A binder for this site has to satisfy several kinds of chemistry at once. The surface, on a RelE/StbE family addiction module toxin from Bacteroides, mixes charged and polar groups with hydrophobic side chains across helices, loops and a strand. Covering the hydrophobic parts is generally favorable, but any polar group buried along with them needs a partner to replace the water it loses.

The target sequence is: MAKQVIWSLVAKKQLKEAFQILKLKNGNNEVGEVLYVQLQNILHRISMNPFIGQTTEVENIRYIIPHPGYTLFYRHSLKKIEVVVLWDNRLKMGELKVIPKKE

The starting binder is an antibody Fv: VH: QVQLVQSGAEVKKPGASVKVSCKASGYTFTSYYMHWVRQAPGQGLEWMGYINAKSGDTKYAQNFQDRVTMTRDTSISTAYMELSRLRSDDTAVYYCARGLGDSWSRSPFRYWGQGTTVTVSS VL: DIVMSQSPSSLSASVGDRVTITCKSSQSLFRKNYLNDFLAWYQQKPGKSPKLLIYWGETRLSGVPDRFSGSGSGTDFTLTISSLQPEDFATYYCQQFYDGSTFGQGTKLEIK

Predicted complex (target, then binder):
Amino acid sequence: MAKQVIWSLVAKKQLKEAFQILKLKNGNNEVGEVLYVQLQNILHRISMNPFIGQTTEVENIRYIIPHPGYTLFYRHSLKKIEVVVLWDNRLKMGELKVIPKKE
Amino acid sequence: QVQLVQSGAEVKKPGASVKVSCKASGYTFTSYYMHWVRQAPGQGLEWMGYINAKSGDTKYAQNFQDRVTMTRDTSISTAYMELSRLRSDDTAVYYCARGLGDSWSRSPFRYWGQGTTVTVSS
Amino acid sequence: DIVMSQSPSSLSASVGDRVTITCKSSQSLFRKNYLNDFLAWYQQKPGKSPKLLIYWGETRLSGVPDRFSGSGSGTDFTLTISSLQPEDFATYYCQQFYDGSTFGQGTKLEIK
């Protein structure tokens, strides 16, 4: 059975910002739609097997790059997958200090 | 509304150079790589290289490395491809093509110019 | 450089037929961080620019009819047209975009 996928408030805001930025850069919604389709496909795979993402310093947090401009960080547990951060790869990695290190 | 409009057809003699322009509109020019692809009559597609519209950094396919120069002018959202020391086998249609996503150097080509026919004959 | 080999070079078929075109790369096109194969398929009609159909091996671009499907992974890829329409007679190219770009030599699909 696929685990439930939920989005943190931070990640929801980052997704909205990503769509707005991609719309401005592309001049239409096409690139945002590509990102959305890829996120849906990747999250479905993660819900079936949470361990397909790359490891991080935090034991239960993994990542995948669904789009060259964005990195998806997720937390997994027995019952659910939580999207913690959708990171804009054009930003400096040090700004990822807000990613939880503890459960 | 993304549109790539190329300069008109060119006829050149062997040994000359040709410079093809590609004017972009409908998107943020500096956010995307521009690729160049050519197609000789009756032949397949051949990738020539790309330019990062923001930085101006280039990557050229090996067999064009010593003859191709790609540039851009960000003030008019225009990319250029110049091929020097032309030979008869450079006769082809030359396309500019933009990638699918912003900042993707590794991308499929979503938007294509209409093509510029370059004929090299003595 | 990554070599792309397409098969067949040409193919004759009738409206309604199911057609497959294959593409083989000289190395794997799969990137683990992306969980994707860096392979695309294009359609080109005479006198026209190429048209992107499929990217990441199997993802159909919005607006492309669902009779077009991509499959395969790693080094071996297939484009399938499940029921040919009159407008599908064209030349088809695969493209790797793993490192630089390389196209297959093309497959010309003709009416029988």

All structures and binding changes here come from computational prediction, with nothing measured in the lab. Numbering runs sequentially along each chain rather than following an antibody scheme. Binder residues carry the label VH or VL, and unlabelled residues belong to the target. Each candidate is made from the best design so far and compared with it.

The binder with VH R110H+Y111R is predicted to be comparable to the starting design, which stays in place. Originally, VH R110 forms a salt bridge with target E30 while VH Y111 hydrogen-bonds to it. Now the histidine rests against E30 and the new arginine supplies the salt bridge, suggesting that either CDR-H3 position can present the positive charge.

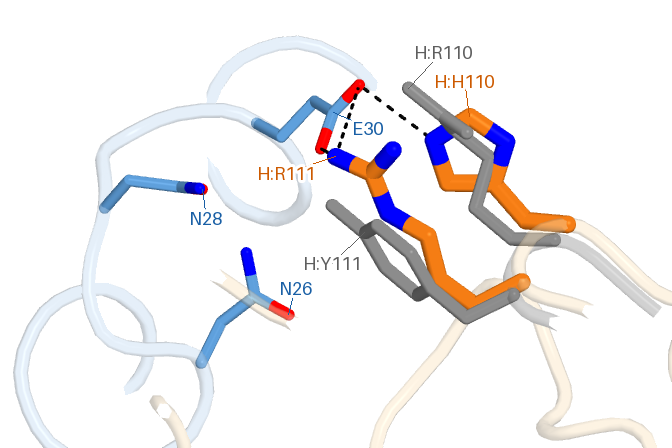
VH R110H+Y111R near target N26, N28 and E30, with old side chains gray, new ones orange and target residues blue. Dashes in these pictures mark polar contacts in a single prediction; the discussion ignores those that don't recur across predictions.

VH D102N + VL L61V is a large predicted loss for binding. VH D102, in CDR-H3, lies against target L22 and pairs with the positive K25 and R90, whereas VL L61 only grazes E30. Asparagine keeps the shape of aspartate without its charge, a plausible cause, although the candidate cannot be placed reliably enough to read its contacts.

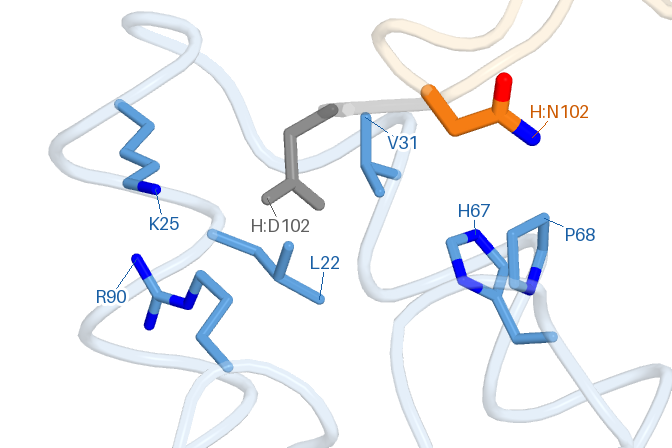
VH D102N among target L22, K25, H67 and R90.

For VH T28N + VL L61V, predicted affinity is flat, and neither mutation is kept. VH N28, in CDR-H1, loses threonine's hydrogen bond to the target L24 backbone but retains the packing and backbone hydrogen bond with K25. VL V61 still only brushes E30. Its tolerance here points to VH D102N as the likelier cause of the previous loss.

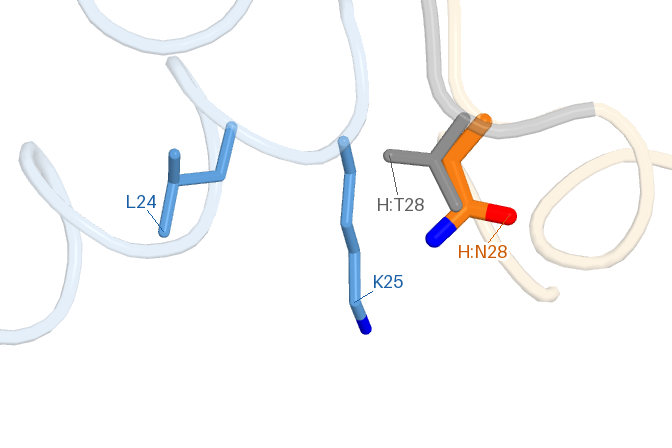
VH T28N beside target L24 and K25.

The predicted effect of VH W104F+R110A on binding is a large reduction. VH W104 normally lies against target H67 and P68, and phenylalanine offers them a smaller ring. Alanine meanwhile removes the charge that pairs with E30. No dependable model of the complex emerges, and either mutation could be responsible.

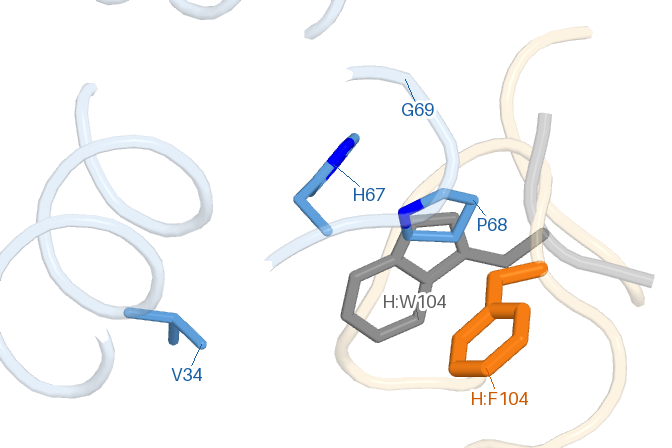
VH W104F near target V34, H67, P68 and G69.

With VH W104F + VL K32G in place, the binder is predicted to fall far short of the best design so far, again without a reliable placement. Glycine removes the CDR-L1 side chain that touches target Q54. Two large losses now share VH W104F, which casts suspicion on the smaller ring without isolating it.

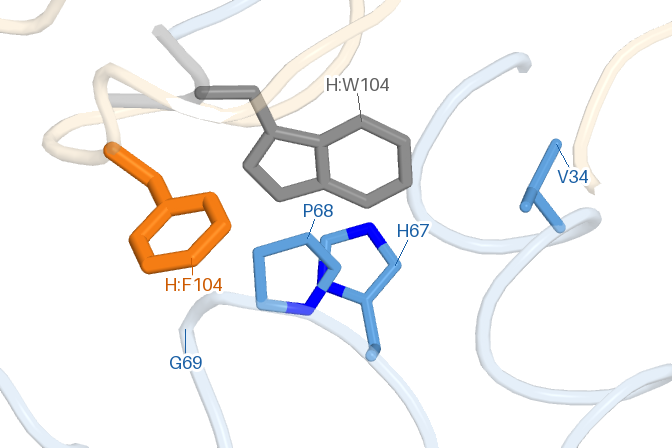
VH W104F with target H67 and P68 and nearby V34 and G69.

With VH D102I + VL Y34K, binding is expected to decrease sharply. Isoleucine cannot form the aspartate's salt bridges to target K25 and R90, and lysine replaces a flat ring that covers I65 and P68 with a flexible, charged chain. Both look like chemical mismatches, but the new arrangement is too uncertain to confirm either.

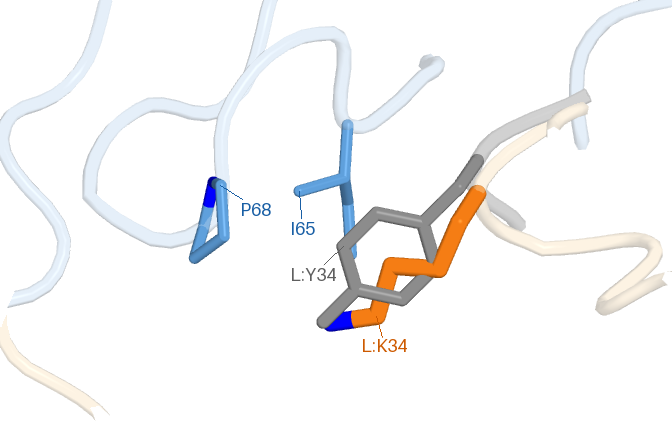
VL Y34K, laid onto the earlier design's pose, beside target I65 and P68.

The binder with VH G101L + VL N33A is predicted to be stronger, and it becomes the best design so far. Where VH G101 hardly reaches target V31, leucine settles against P68. VL A33 gives up packing against I65 but keeps the backbone hydrogen bond. Nearby, VH D102 gains a hydrogen bond to H67, while VH W104 loses contact with H67 and VL W56 with V34. Added hydrophobic cover on the proline may explain the gain, though the mutations are not tested separately.

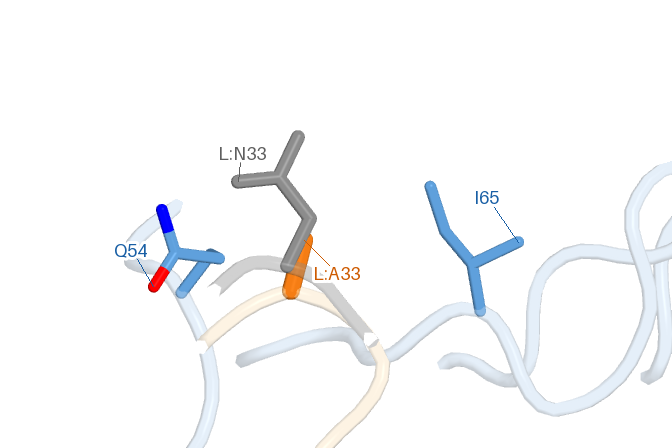
VL N33A beside target Q54 and I65.

VH Y27T+D102T is a loss for predicted binding. VH T27 scarcely reaches target N26, which the tyrosine leaned on. VH T102 touches V31 but gives up the salt bridge to K25 and the hydrogen bond to H67. New contacts elsewhere, from VH T28 to the K25 backbone and from VL W56 to V34, apparently do not compensate.

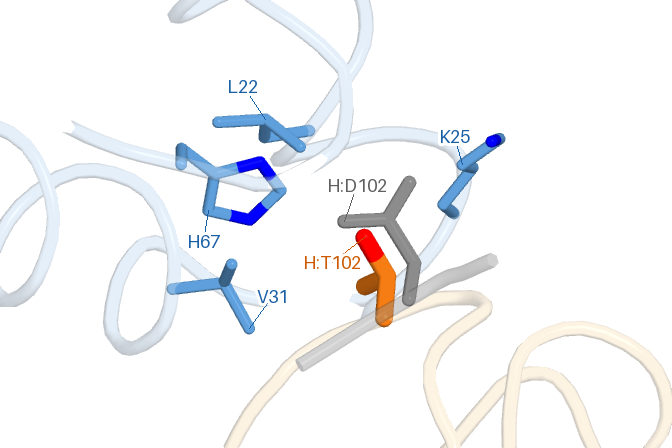
VH D102T among target L22, K25, V31 and H67.

For VH R110L + VL K32Y, predicted affinity goes down. Leucine still touches target E30 but cannot balance its charge, and VH Y32 loses its hydrogen bond to N26. VL Y32 adds a hydrogen bond to the I52 backbone, where the lysine made only glancing contact. The lost salt bridge may outweigh that addition.

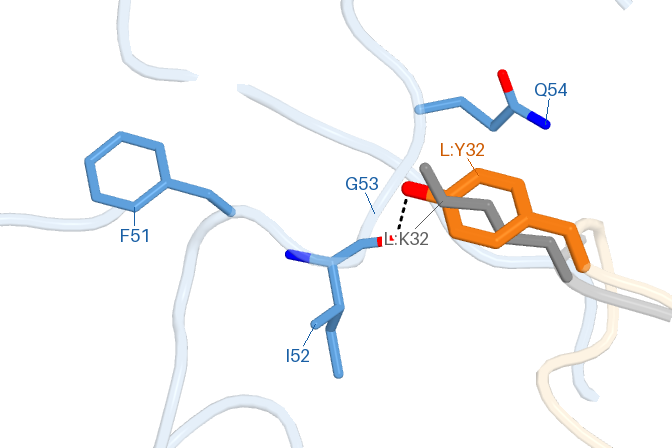
VL K32Y alongside target F51, I52, G53 and Q54.

The predicted effect of VH Y32F is an improvement, and the mutation is carried forward. Removing the hydroxyl sacrifices a hydrogen bond to target N26, yet the CDR-H1 ring now nestles against K25 and V31 as well as N26. This mutation comes alone, so it earns the credit. The broader packing is probably worth more than a hydrogen bond that must compete with water.

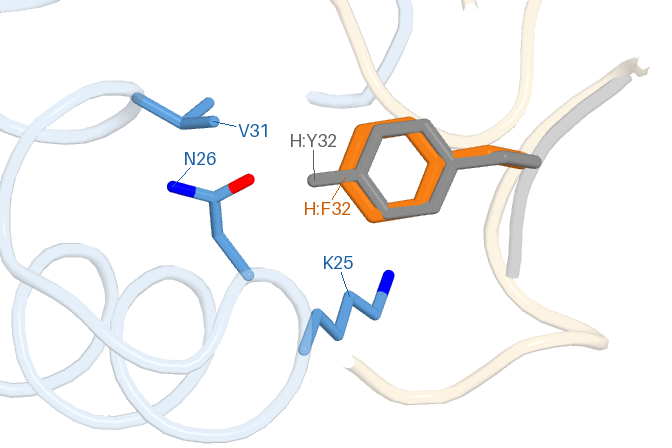
VH Y32F among target K25, N26 and V31.

With VH D102A + VL K32Y in place, the binder is predicted to underperform the best design so far by a wide margin. Alanine cannot reproduce the aspartate's polar bonds to target K25 and H67, and tyrosine replaces a lysine resting on Q54. The complex is too uncertain to inspect, but the result fits a need for the aspartate.

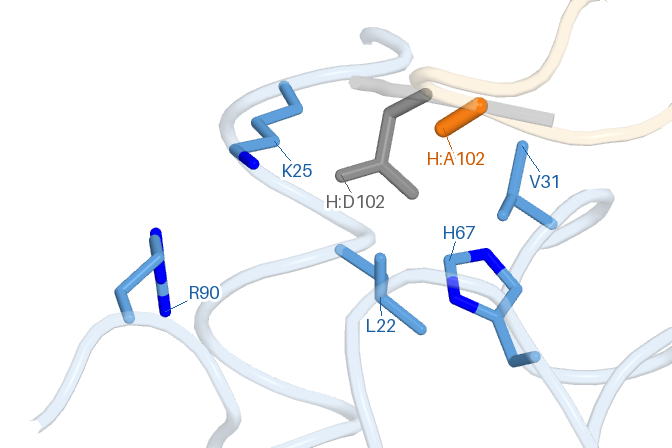
VH D102A near target L22, K25, H67 and R90.

With VH S103D + VL R31K, binding is expected to increase, and both mutations are kept. VH S103 only skims target K25, whereas aspartate forms salt bridges with K25 and R90. VL position 31 makes no consistent target contact before or after, so the likelier explanation is the additional negative charge facing this basic patch.

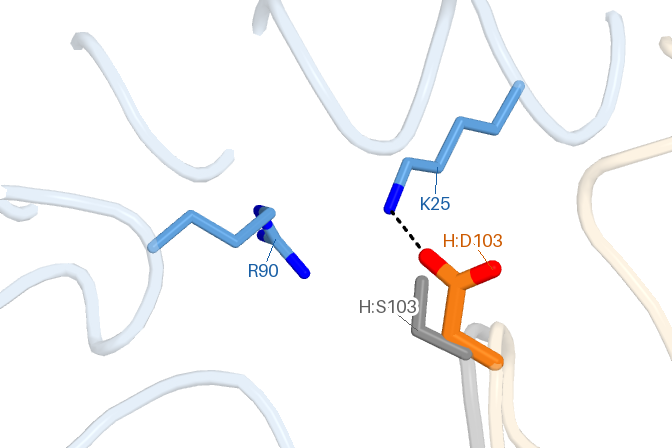
VH S103D with target K25 and R90.

The binder with VL N36E+L61K is predicted to be far weaker. VL E36 keeps the hydrogen bond to target Q38, packs against it and adds a salt bridge to R45. VL K61 remains at the fringe of E30, which VH L100 now touches. These contacts do not explain the loss, a reminder that a new salt bridge guarantees nothing.

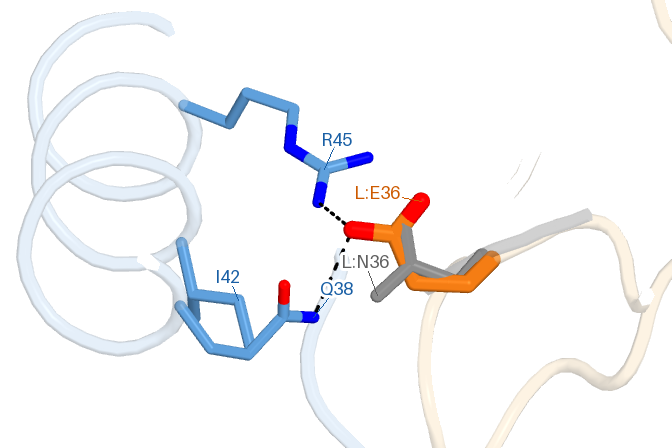
VL N36E beside target Q38, I42 and R45.

VH F32Y + VL Y34K is a large loss for modelled binding. The restored VH tyrosine regains its hydrogen bond to target N26 but loses the packing against K25 and V31, undoing the earlier gain. VL K34 stays against I65 and bonds to its backbone, while VH T28 loses its bond to L24. The reversal probably contributes, and the lysine's share is unclear.

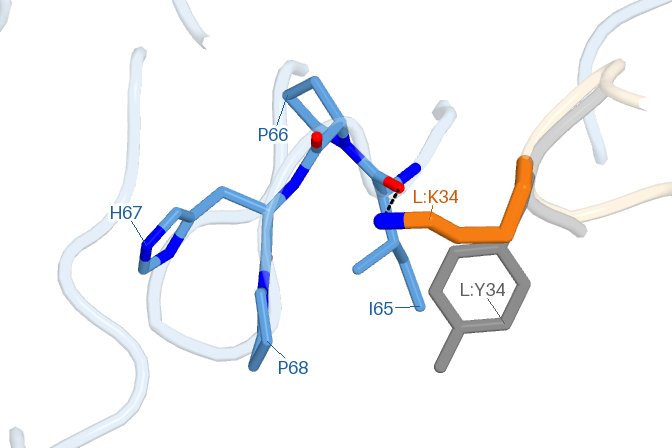
VL Y34K along target I65, P66, H67 and P68.

For VH L100Y + VL A33G, predicted affinity drops steeply. VH L100 touches target V34, and tyrosine extends that contact to V31 and E30, hydrogen-bonding to the latter. VL G33 keeps the backbone bond to I65. The contacts leave the drop unexplained, though a crowded ring or a loop loosened by glycine could contribute.

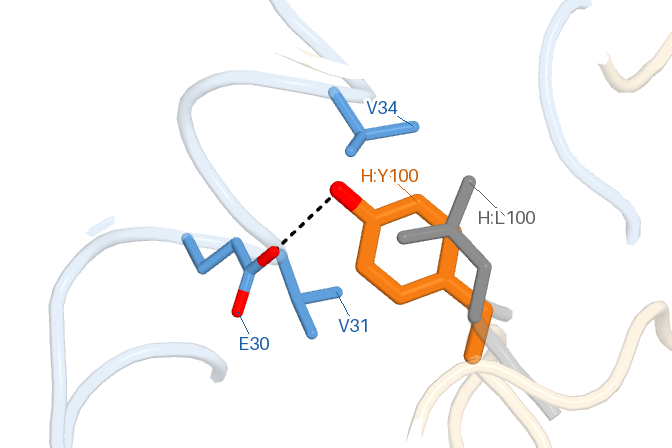
VH L100Y near target E30, V31 and V34.

The computed effect of VH Y27H+D102Q on binding is a large reduction. Histidine preserves the contact with target N26. Glutamine lies against L22 and K25 but loses the K25 salt bridge and the H67 hydrogen bond. Its neighbors suffer too: VH D103 loses its salt bridge to K25, VH F32 its packing there, and VH T28 its bond to L24. The aspartate may therefore help organize this whole region.

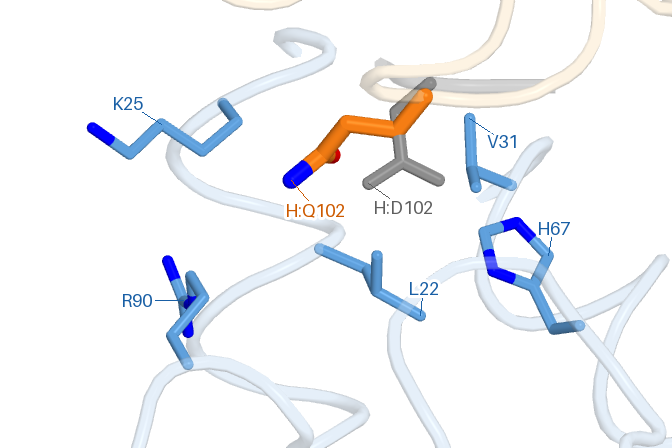
VH D102Q among target L22, K25, V31, H67 and R90.

With VL N36S+L61F in place, the binder is predicted to outperform the best design so far, and replaces it. Serine maintains the hydrogen bond to target Q38 with a smaller side chain. Phenylalanine, in CDR-L2, lies against E30, which leucine, valine and lysine at this position hardly reach. That added packing is a plausible reason, though serine may also help.

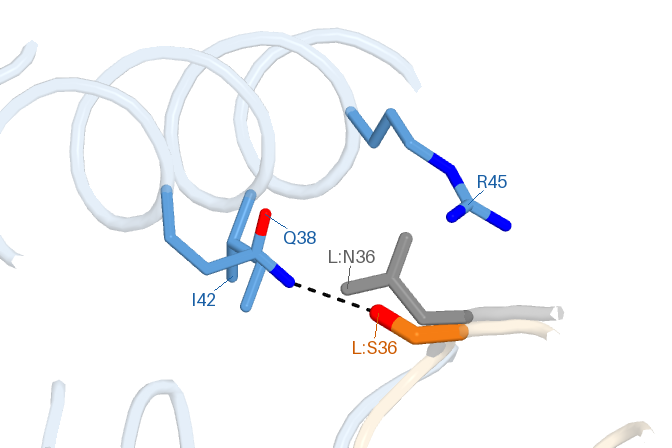
VL N36S beside target Q38, I42 and R45.

With VH A53P+F109L, binding is expected to stay level, and the mutations are not kept. Neither position contacts the target consistently, before or after. VH Y111 gains some packing against E30, with no evident benefit.

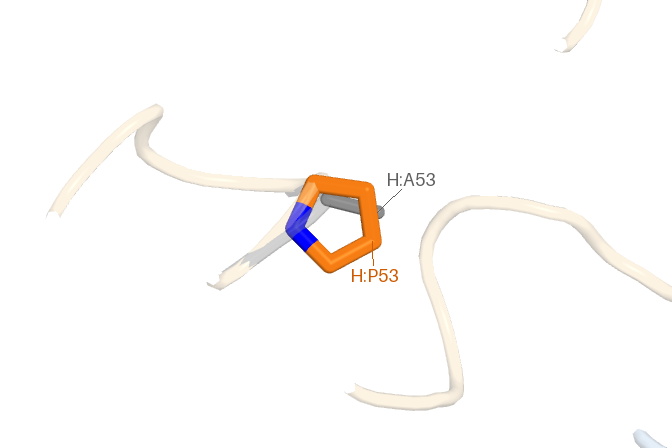
VH A53P, with no target residue close enough to be drawn.

The best design overall carries VH Y32F+G101L+S103D and VL R31K+N33A+N36S+L61F. It is predicted to bind far better than the starting design, and its interface is modelled with confidence.

Its sequence is: VH: QVQLVQSGAEVKKPGASVKVSCKASGYTFTSFYMHWVRQAPGQGLEWMGYINAKSGDTKYAQNFQDRVTMTRDTSISTAYMELSRLRSDDTAVYYCARGLLDDWSRSPFRYWGQGTTVTVSS VL: DIVMSQSPSSLSASVGDRVTITCKSSQSLFKKAYLSDFLAWYQQKPGKSPKLLIYWGETRFSGVPDRFSGSGSGTDFTLTISSLQPEDFATYYCQQFYDGSTFGQGTKLEIK

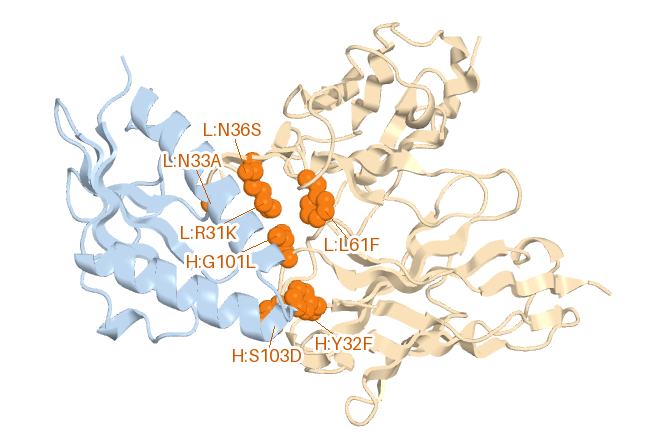
The whole final complex, with the target pale blue, the binder pale orange and the side chains that differ from the start as orange spheres.

The predictions favor a binder that matches this target's charges. Target K25 is best met by aspartates at VH 102 and 103, with VH D102 also hydrogen-bonding to H67. The salt bridges to R90 seen along the way are absent from the final model. Target E30 appears to want a nearby arginine, supplied by VH R110, together with a hydrogen bond from VH Y111 and the ring of VL F61.

Around those charges, the predictions favor well-fitted hydrophobic side chains: phenylalanine at VH 32 against K25, N26 and V31, leucine at VH 100 against V34, and VH L101 and VH W104 against P68. In CDR-L1, VL Y34 covers I65 and VL L35 meets R45, I52 and I64. Small residues suffice at VL 33, whose backbone bonds to I65, and at VL 36, where serine bonds to Q38.

The clearest thing to avoid is replacing VH D102, since every candidate that does so is predicted to bind worse, although each also carries another mutation. The predictions likewise disfavor a hydroxyl on the VH 32 ring. With less certainty about the individual mutations, they argue against shrinking VH W104, enlarging VH L100 to tyrosine, leaving target E30 without its arginine partner, and placing lysine at VL 34 or 61 or glutamate at VL 36.